Designing an antibody against Arabidopsis cytochrome b-c1 subunit 7-2

A methionine on a target helix, nestled against the antibody's heavy-chain loops, is the landmark of this site. It belongs to mitochondrial cytochrome b-c1 complex subunit 7-2 from Arabidopsis thaliana, and the binder is an antibody Fv. All structures and binding effects here come from computation, and none has been measured in a lab.

Target: MASFLQRLVDPRKNFLARMHMKSVSNRLRRYGLRYDDLYDPLYDLDIKEALNRLPREIVDARNQRLMRAMDLSMKHEYLPDNLQAVQTPFRSYLQDMLALVKRERAEREALGALPLYQRTIP

Starting design: VH: EVQLVQSGAEVKKPGASVKVSCKASGYDFIINMVHWVRQAPGQGLEWIGYIAAYNGEATYARKFQGRVTMTADTSTSTVYMELSSLRSEDTAVYYCARNRYLNFVNFAYWGQGTLVTVSS VL: DVQVTQSPSSLSASVGDRVTITCRSSQSLEDDDGYNYLSWYLHKPGKAPQLLIYEASTRLSGVPDRFSGSGSGTDFTLTISSLQPEDFATYYCQQGYSRSLTFGQGTKVEIK

Predicted structure:
């Protein structure tokens, strides 16, 4: 992940920041979250667009994970150990759609790059 | 863009109640909490409590237990804070504030504030 | 309840000065994973407070580099490396470790 735009949703800015990947996996399991759940649609319109294109059942599942994490955080609790063990923190659901959205935006920007009056030269 | 728009200023007499509204937009209302914070004249910031919009559960600071009630209306994306048995020391600017994404215990987005004046 | 206490209560400084504000908690704000639930805010009269730093040292996007946070456990510091005219304000620390959130009493930074 070397995209400059990924810094706007950088996991290091969330409660999982600055952790080794093994520690990230453990903390995600404790709250029943996936890595893709950490992407904030408010900081990147491409994330918002990608979420809007995903199937409703995937978005509903994301929202249920987020609500559960909020409840656990409010209570200062973690998932029970047996539930932590069955979590799939790195099972992606967002990355392919996000890459598509970003590629489509880049193609549109390249096609419209020059103002018309500058084009009278070619 | 996250926006929190509060109801207008209120003037109340001691013993009355006040209900301040906070209408949210620009984010997913049900996966975030709304906090209430006040500042009395010449005083610091004081946390009142929070409400989780998805289930309506609230937690209040000990000082306000029994006098404050927070509710959420998901159909209008609006949170309400009602403070009863008002005293002159409840004169303050009341703010609603929303947490940072997945960081439920800080205040990244703030309403404009609502001045509540309690006077005889 | 967890108490947080700021020092100093006020200070006078000039543009360009280095300013240091401390926040001390009555108990550790560090969780099992090493995260510290301590945030810093800037507040000007007539405006809503503004989050600067969360998790002790993480600067919110858009906050200038001159603001930095440090510390862990019970002792935390906000540093402004070179004070600017827009930085004259009251600063608050806030703990989020307990279920009852609390602010420090505030530190007013005034022009000398």
């Amino acid at each position: 992940m070397a995209s400059f735009l990924q810094r706007l949703v950088d996991p290091r800015k969330n409660f999982l920041a600055r952790m080794h990947m093994k520690s990230v996996s453990n903390r995600l399991r404790r709250y029943g979250l996936r890595y893709d759940d950490l992407y904030d649609p408010l900081y990147d319109l491409d994330i918002k667009e990608a979420l809007n294109r995903l199937p409703r059942e995937i978005v509903d599942a994301r929202n249920q994970r987020l609500m559960r994490a909020m409840d656990l955080s409010m209570k200062h609790e973690y998932l029970p150990d047996n539930l932590q063990a069955v979590q799939t923190p790195f099972r992606s659901y967002l990355q392919d759609m996000l890459a598509l959205v970003k590629r489509e935006r880049a193609e549109r920007e390249a096609l419209g790059a020059l103002p018309l009056y500058q084009r009278t030269i070619p | 863009e996250v926006q929190l728009v509060q109801s207008g200023a209120e003037v109340k007499k001691p013993g009355a109640s006040v209900k301040v509204s906070c209408k949210a937009s620009g984010y997913d209302f049900i996966i975030n909490m709304v906090h209430w914070v006040r500042q009395a004249p010449g005083q610091g910031l004081e946390w009142i409590g929070y409400i989780a919009a998805y289930n309506g559960e609230a937690t209040y600071a000990r000082k306000f237990q029994g006098r404050v009630t927070m509710t959420a209306d998901t159909s209008t994306s609006t949170v309400y804070m009602e403070l009863s048995s008002l005293r002159s020391e409840d004169t303050a600017v009341y703010y609603c504030a929303r947490n940072r994404y997945l960081n439920f215990v800080n205040f990244a987005y703030w309403g404009q504030g609502t001045l509540v004046t309690v006077s005889s | 309840d967890v108490q947080v206490t700021q020092s100093p209560s006020s200070l006078s400084a000039s543009v360009g000065d280095r300013v240091t504000i401390t926040c001390r908690s009555s108990q550790s704000l560090e969780d099992d994973d090493g995260y510290n639930y301590l945030s810093w805010y800037l507040h000007k009269p007539g405006k809503a407070p503004q989050l600067l730093i969360y998790e002790a040292s993480t600067r919110l996007s858009g906050v200038p580099d001159r603001f930095s946070g440090s510390g862990s456990g019970t002792d935390f510091t906000l540093t402004i490396s070179s004070l600017q005219p827009e930085d004259f304000a009251t600063y608050y620390c806030q703990q989020g470790y307990s279920r009852s959130l609390t602010f420090g009493q505030g530190t007013k930074v005034e022009i000398k």

Numbering is sequential along each chain. Binder residues are marked heavy-chain or light-chain, and unmarked residues belong to the target. The landmark, M74, shares a hydrophobic stretch with L66, M67 and M70. Elsewhere, heavy-chain Y101 lies along L38 to P41, and light-chain aspartates pair with R27 and R30. Each design is built on the running best and compared with it.

1. Q: What does heavy-chain I31L/F104P do? A: The pair is predicted to be harmless, but brings no gain and is not kept. In CDR-H1, leucine holds L66 and M67 but loses N63. In CDR-H3, proline retains the phenylalanine's contacts with M70 and S73 and adds M74. The pose shifts, and these changes may offset each other.

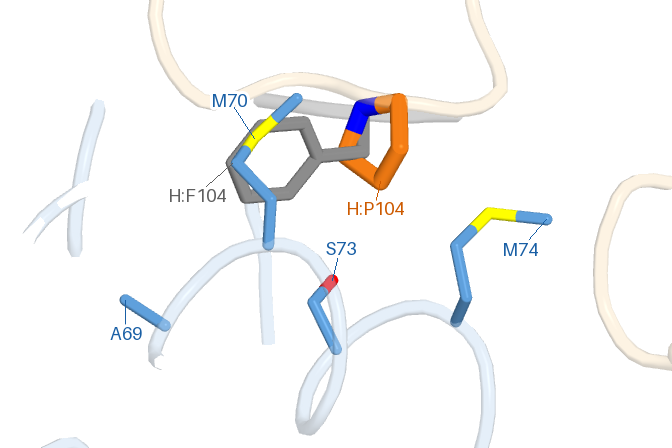
Heavy-chain F104P near M70, S73 and M74, with the old side chain gray, the new one orange and target residues blue. In every panel, a dashed line is a polar contact in that particular model; a bond that most other predictions lack is treated as absent in the text.

2. Q: How does heavy-chain R100Y fare with light-chain D32L? A: The combination is predicted to destabilize the complex. Tyrosine rests on Q6, where arginine only grazed Y43, and leucine loses the aspartate's faint contact with R30 and Y78. Removing either charge could be costly, but this design cannot separate them.

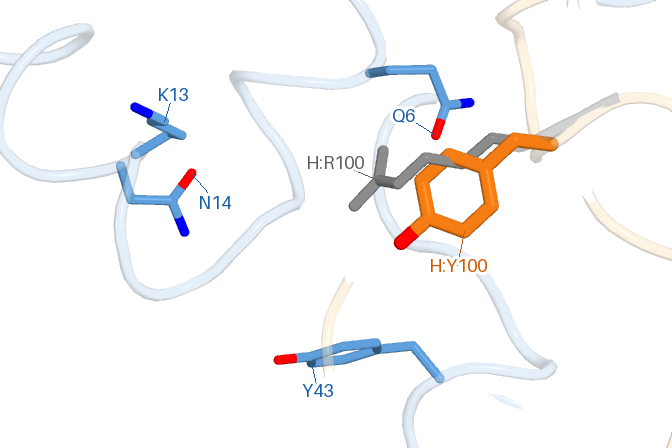
Heavy-chain R100Y with Q6, K13, N14 and Y43.

3. Q: What about light-chain E30V? A: Its computed effect is neutral, and it is dropped. Neither side chain makes lasting contact with the target from this CDR-L1 position. The pose moves, bringing heavy-chain Y27 to K48 and P122 and taking heavy-chain V2 off L42.

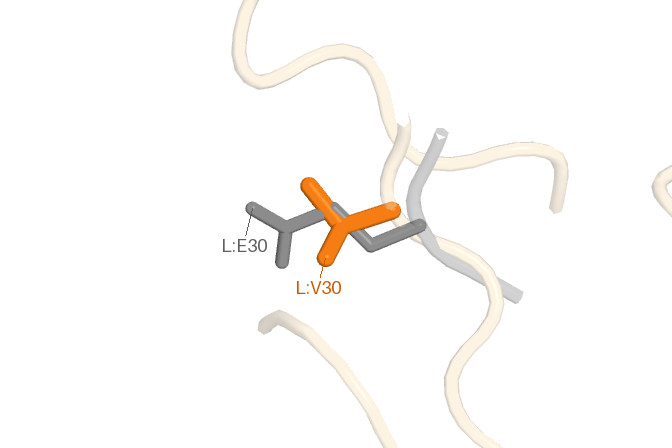
Light-chain E30V, with no target residue close enough to draw.

4. Q: What follows from light-chain Y54Q? A: This framework mutation is computed to be unfavorable. The tyrosine has no consistent target contact, and glutamine merely brushes Q6. Elsewhere, light-chain Y97 loses its backbone hydrogen bond to H76, so the tyrosine may help indirectly by supporting the binding loops.

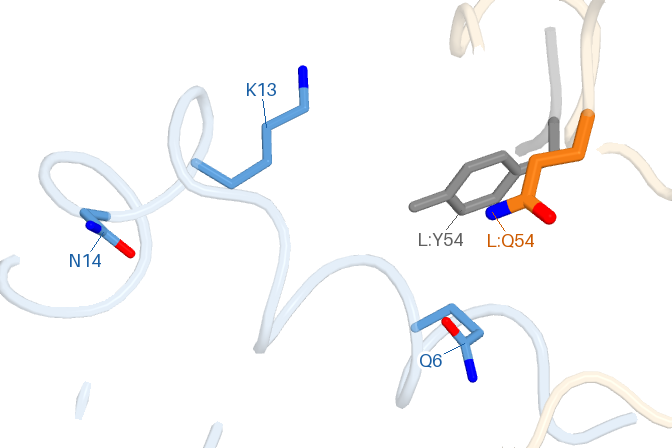
Light-chain Y54Q with Q6, K13 and N14.

5. Q: And heavy-chain I31L alone? A: Predicted stability is about the same, so isoleucine stays. Leucine keeps N63 and M67 but gives up L66. Either hydrophobic isomer seems adequate against this part of the helix.

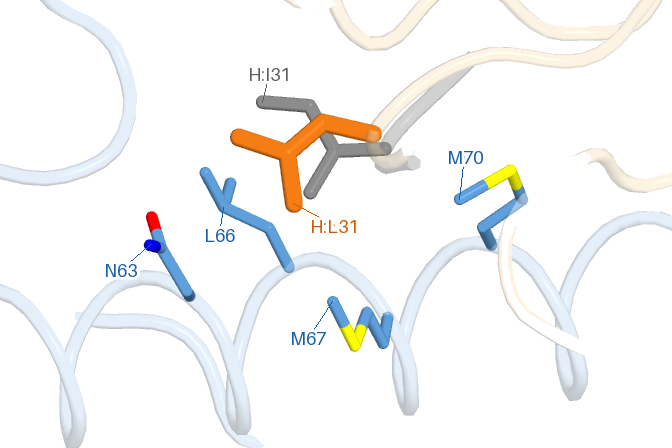
Heavy-chain I31L beside N63, L66, M67 and M70.

6. Q: How does light-chain Y35D compare? A: It is predicted to be slightly helpful and becomes the running best. The CDR-L1 tyrosine lies against R27, whereas aspartate touches S3. A small polar group may suit the target's N-terminal end. Heavy-chain V105 also comes into contact with M74.

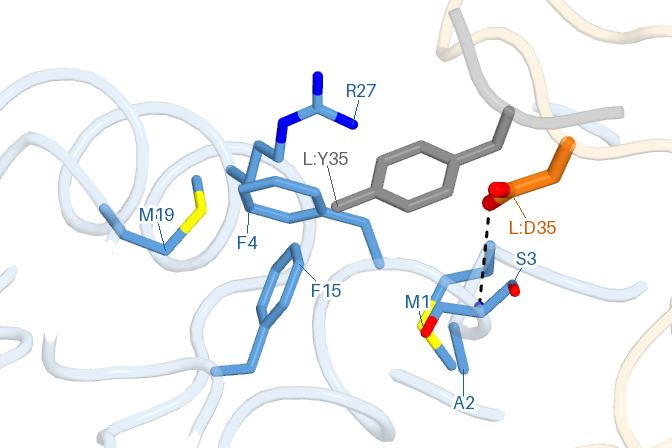
Light-chain Y35D with M1, A2, S3, F4 and R27.

7. Q: What happens with heavy-chain V105R? A: The mutation is predicted to stabilize the complex and is carried forward. Valine at this CDR-H3 position simply leans on M74. Arginine keeps that contact, reaches H76, and hydrogen bonds to H76 and the backbone of S73 and M74. Backbone carbonyls are often exposed where a helix ends, which probably suits a long, positively charged donor.

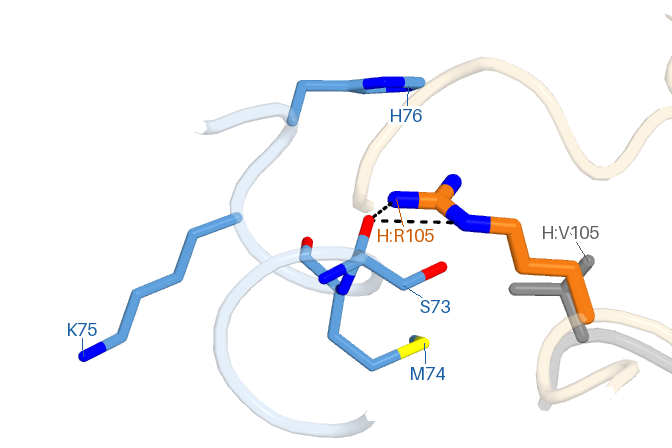
Heavy-chain V105R with S73, M74, K75 and H76.

8. Q: What is the effect of light-chain R99Y? A: It is predicted to be harmless, without displacing the running best. In CDR-L3, arginine hardly reaches M74, while tyrosine lies against K75 and hydrogen bonds to its backbone. The added contacts bring no evident benefit.

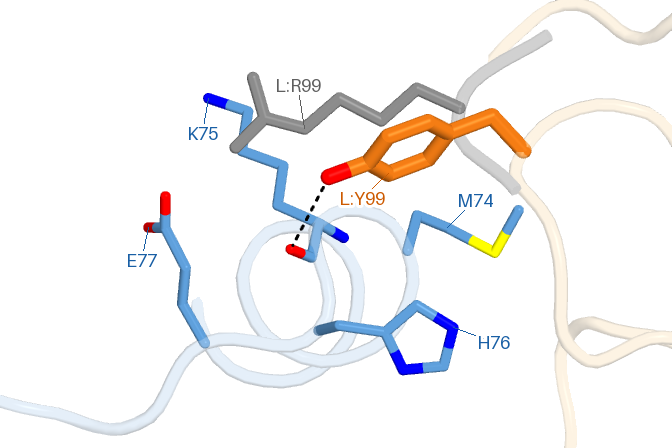
Light-chain R99Y with M74, K75, H76 and E77.

9. Q: And light-chain R99F? A: The computed result is again neutral, and arginine remains. Phenylalanine meets M74 and K75 but has no hydroxyl to bond with. Since arginine and both rings perform alike, this side chain probably contributes little.

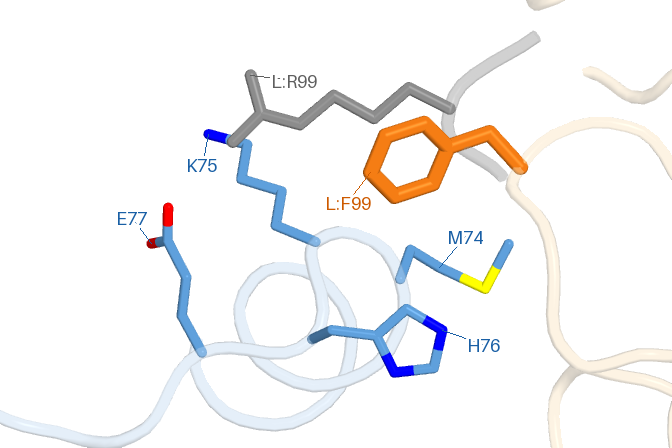
Light-chain R99F with M74, K75, H76 and E77.

10. Q: What does heavy-chain R105N do? A: It is predicted to be harmful. Asparagine still touches M74 but loses H76 and the hydrogen bonds to the S73 and M74 backbone. Polarity alone seems insufficient: like valine, asparagine lacks arginine's reach and charge.

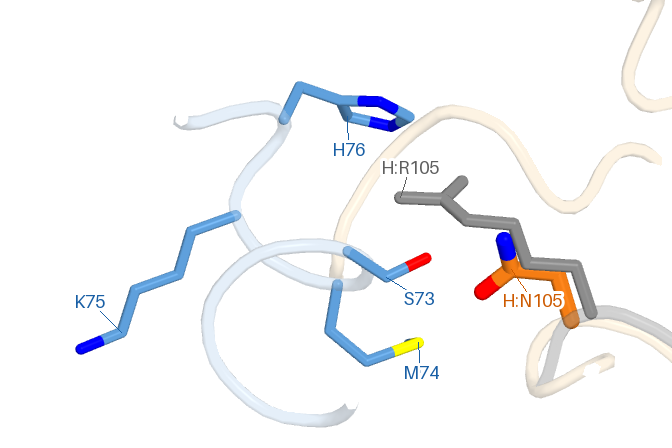
Heavy-chain R105N with S73, M74, K75 and H76.

11. Q: How does heavy-chain Y54H/F104P fare? A: The pair is computed to be favorable, and both mutations join the running best. In CDR-H2, histidine keeps the tyrosine's M67 contact and trades M70 for a hydrogen bond to D71. Proline covers M70, S73 and M74, as phenylalanine does here, and adds M1. Heavy-chain E57 also gains a salt bridge with K75. A polar partner for D71 and a stiffer CDR-H3 could both help, but neither mutation is tested alone.

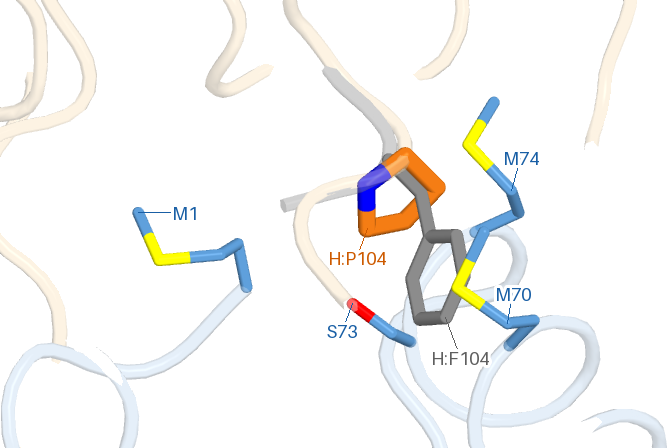
Heavy-chain F104P near M1, M70, S73 and M74, with the old binder laid onto the new pose.

12. Q: What comes of light-chain D35W/Y37L? A: Predicted stability hardly changes, and the pair is set aside. Tryptophan rests on R27 in place of the aspartate's hydrogen bonds to S3, and leucine loses the tyrosine's marginal contact with M1. Light-chain D31 gains a salt bridge with R27, so CDR-L1 may be exchanging one workable arrangement for another.

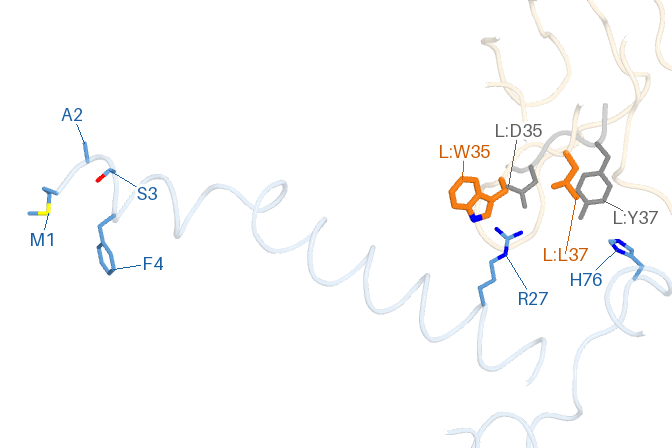
Light-chain D35W/Y37L with M1, A2, S3, R27 and H76.

13. Q: What about heavy-chain M33F? A: It is predicted to stabilize the complex slightly, and it is kept. Both side chains reach from CDR-H1 to M70 and M74, so the contacts alone do not explain the gain. Aromatic rings often pair well with methionine sulfur, and the more rigid phenylalanine may fit more snugly.

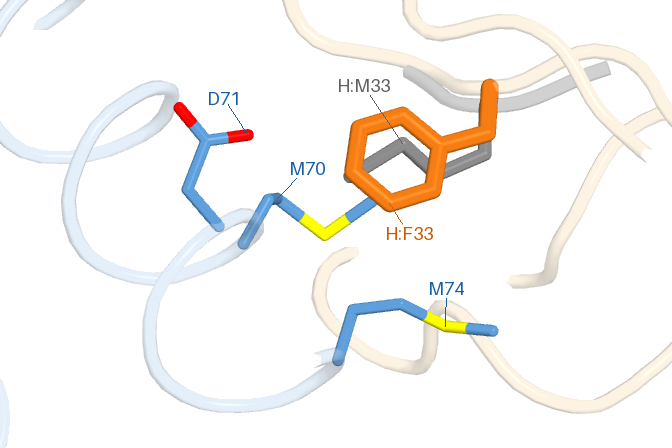
Heavy-chain M33F with M70, D71 and M74.

14. Q: How does heavy-chain P104Y compare? A: This design is computed to be unfavorable. Tyrosine retains M70, S73 and M74 and adds M1, but nearby heavy-chain L102 comes away from L66 and M70. The larger residue may rearrange the loop at its neighbor's expense.

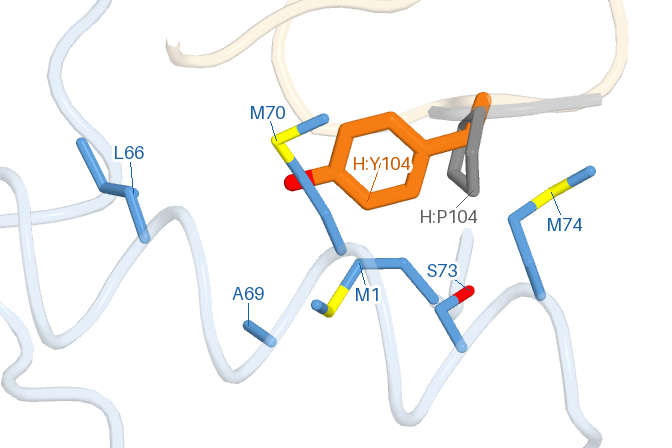
Heavy-chain P104Y with M1, L66, M70, S73 and M74.

15. Q: What happens with light-chain L60W? A: The prediction is neutral, so leucine stays. Leucine only skims R12 from CDR-L2, and tryptophan finds no regular partner. Elsewhere, light-chain D33 gains a salt bridge with R27 while light-chain E55 loses S3, perhaps an even trade.

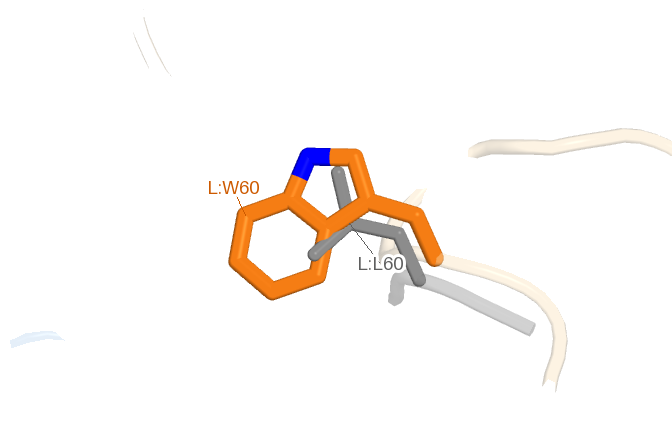
Light-chain L60W, with no target residue near enough to show.

16. Q: What does heavy-chain P104I do? A: It is predicted to destabilize the complex. Isoleucine touches M70, S73 and M74 just as proline does, yet heavy-chain R105 loses H76 and its hydrogen bond to the M74 backbone. As with tyrosine, a neighbor suffers, suggesting that proline helps shape the loop in this design.

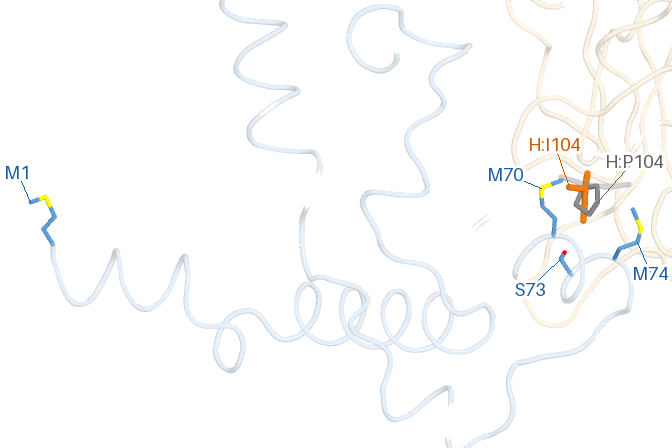
Heavy-chain P104I with M1, M70, S73 and M74.

17. Q: How does light-chain S61W fare? A: It is predicted to be harmless but no improvement, and it is not adopted. Serine sits at the fringe of R12 and Y43, while tryptophan settles against R12. This CDR-L2 contact may be too peripheral to matter.

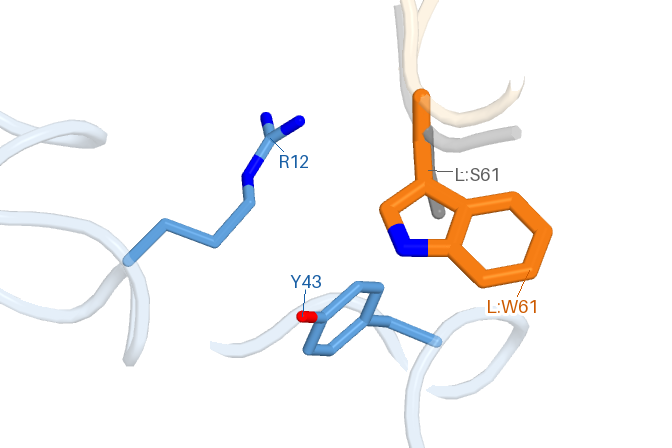
Light-chain S61W with R12 and Y43.

The best design overall carries heavy-chain M33F/Y54H/F104P/R105 in place of the original residues, with that arginine supplied by V105R, plus light-chain Y35D. It is computed to be far more favorable than the start.

Final design: VH: EVQLVQSGAEVKKPGASVKVSCKASGYDFIINFVHWVRQAPGQGLEWIGYIAAHNGEATYARKFQGRVTMTADTSTSTVYMELSSLRSEDTAVYYCARNRYLNPRNFAYWGQGTLVTVSS VL: DVQVTQSPSSLSASVGDRVTITCRSSQSLEDDDGDNYLSWYLHKPGKAPQLLIYEASTRLSGVPDRFSGSGSGTDFTLTISSLQPEDFATYYCQQGYSRSLTFGQGTKVEIK

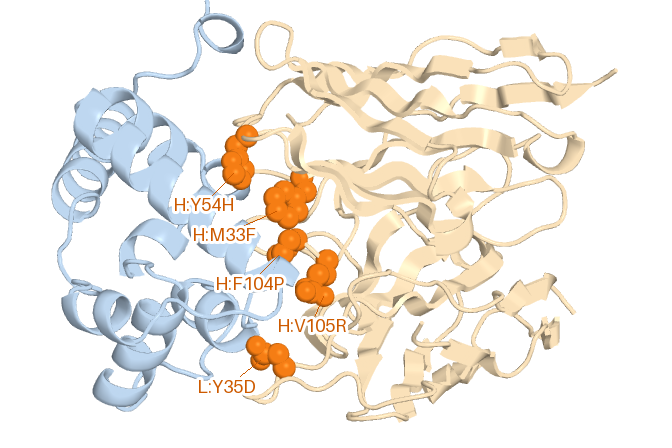
The final complex, with the target pale blue, the binder pale orange and side chains that differ from the start as orange spheres.

The predictions favor a binder that covers the methionine-rich helix with hydrophobic side chains: heavy-chain I30 and I31 on M67, heavy-chain L102 on L66 and M70, and heavy-chain F33 and Y50 on M74. Heavy-chain Y101 spans L38 to P41 and hydrogen bonds to R62, although no mutation tests its importance.

Around that patch, they favor well-placed polar groups. The clearest is heavy-chain R105, long enough to reach the helix end and H76. Light-chain D35 near S3 offers a smaller gain and appears replaceable. Heavy-chain H54, facing D71, and heavy-chain P104 are favored as a pair.

The predictions argue against shortening heavy-chain R105, replacing heavy-chain P104 with tyrosine or isoleucine, making light-chain Y54Q, or combining heavy-chain R100Y with light-chain D32L. Aromatic side chains at light-chain positions 60, 61 and 99 are tolerated but bring no predicted gain in binding.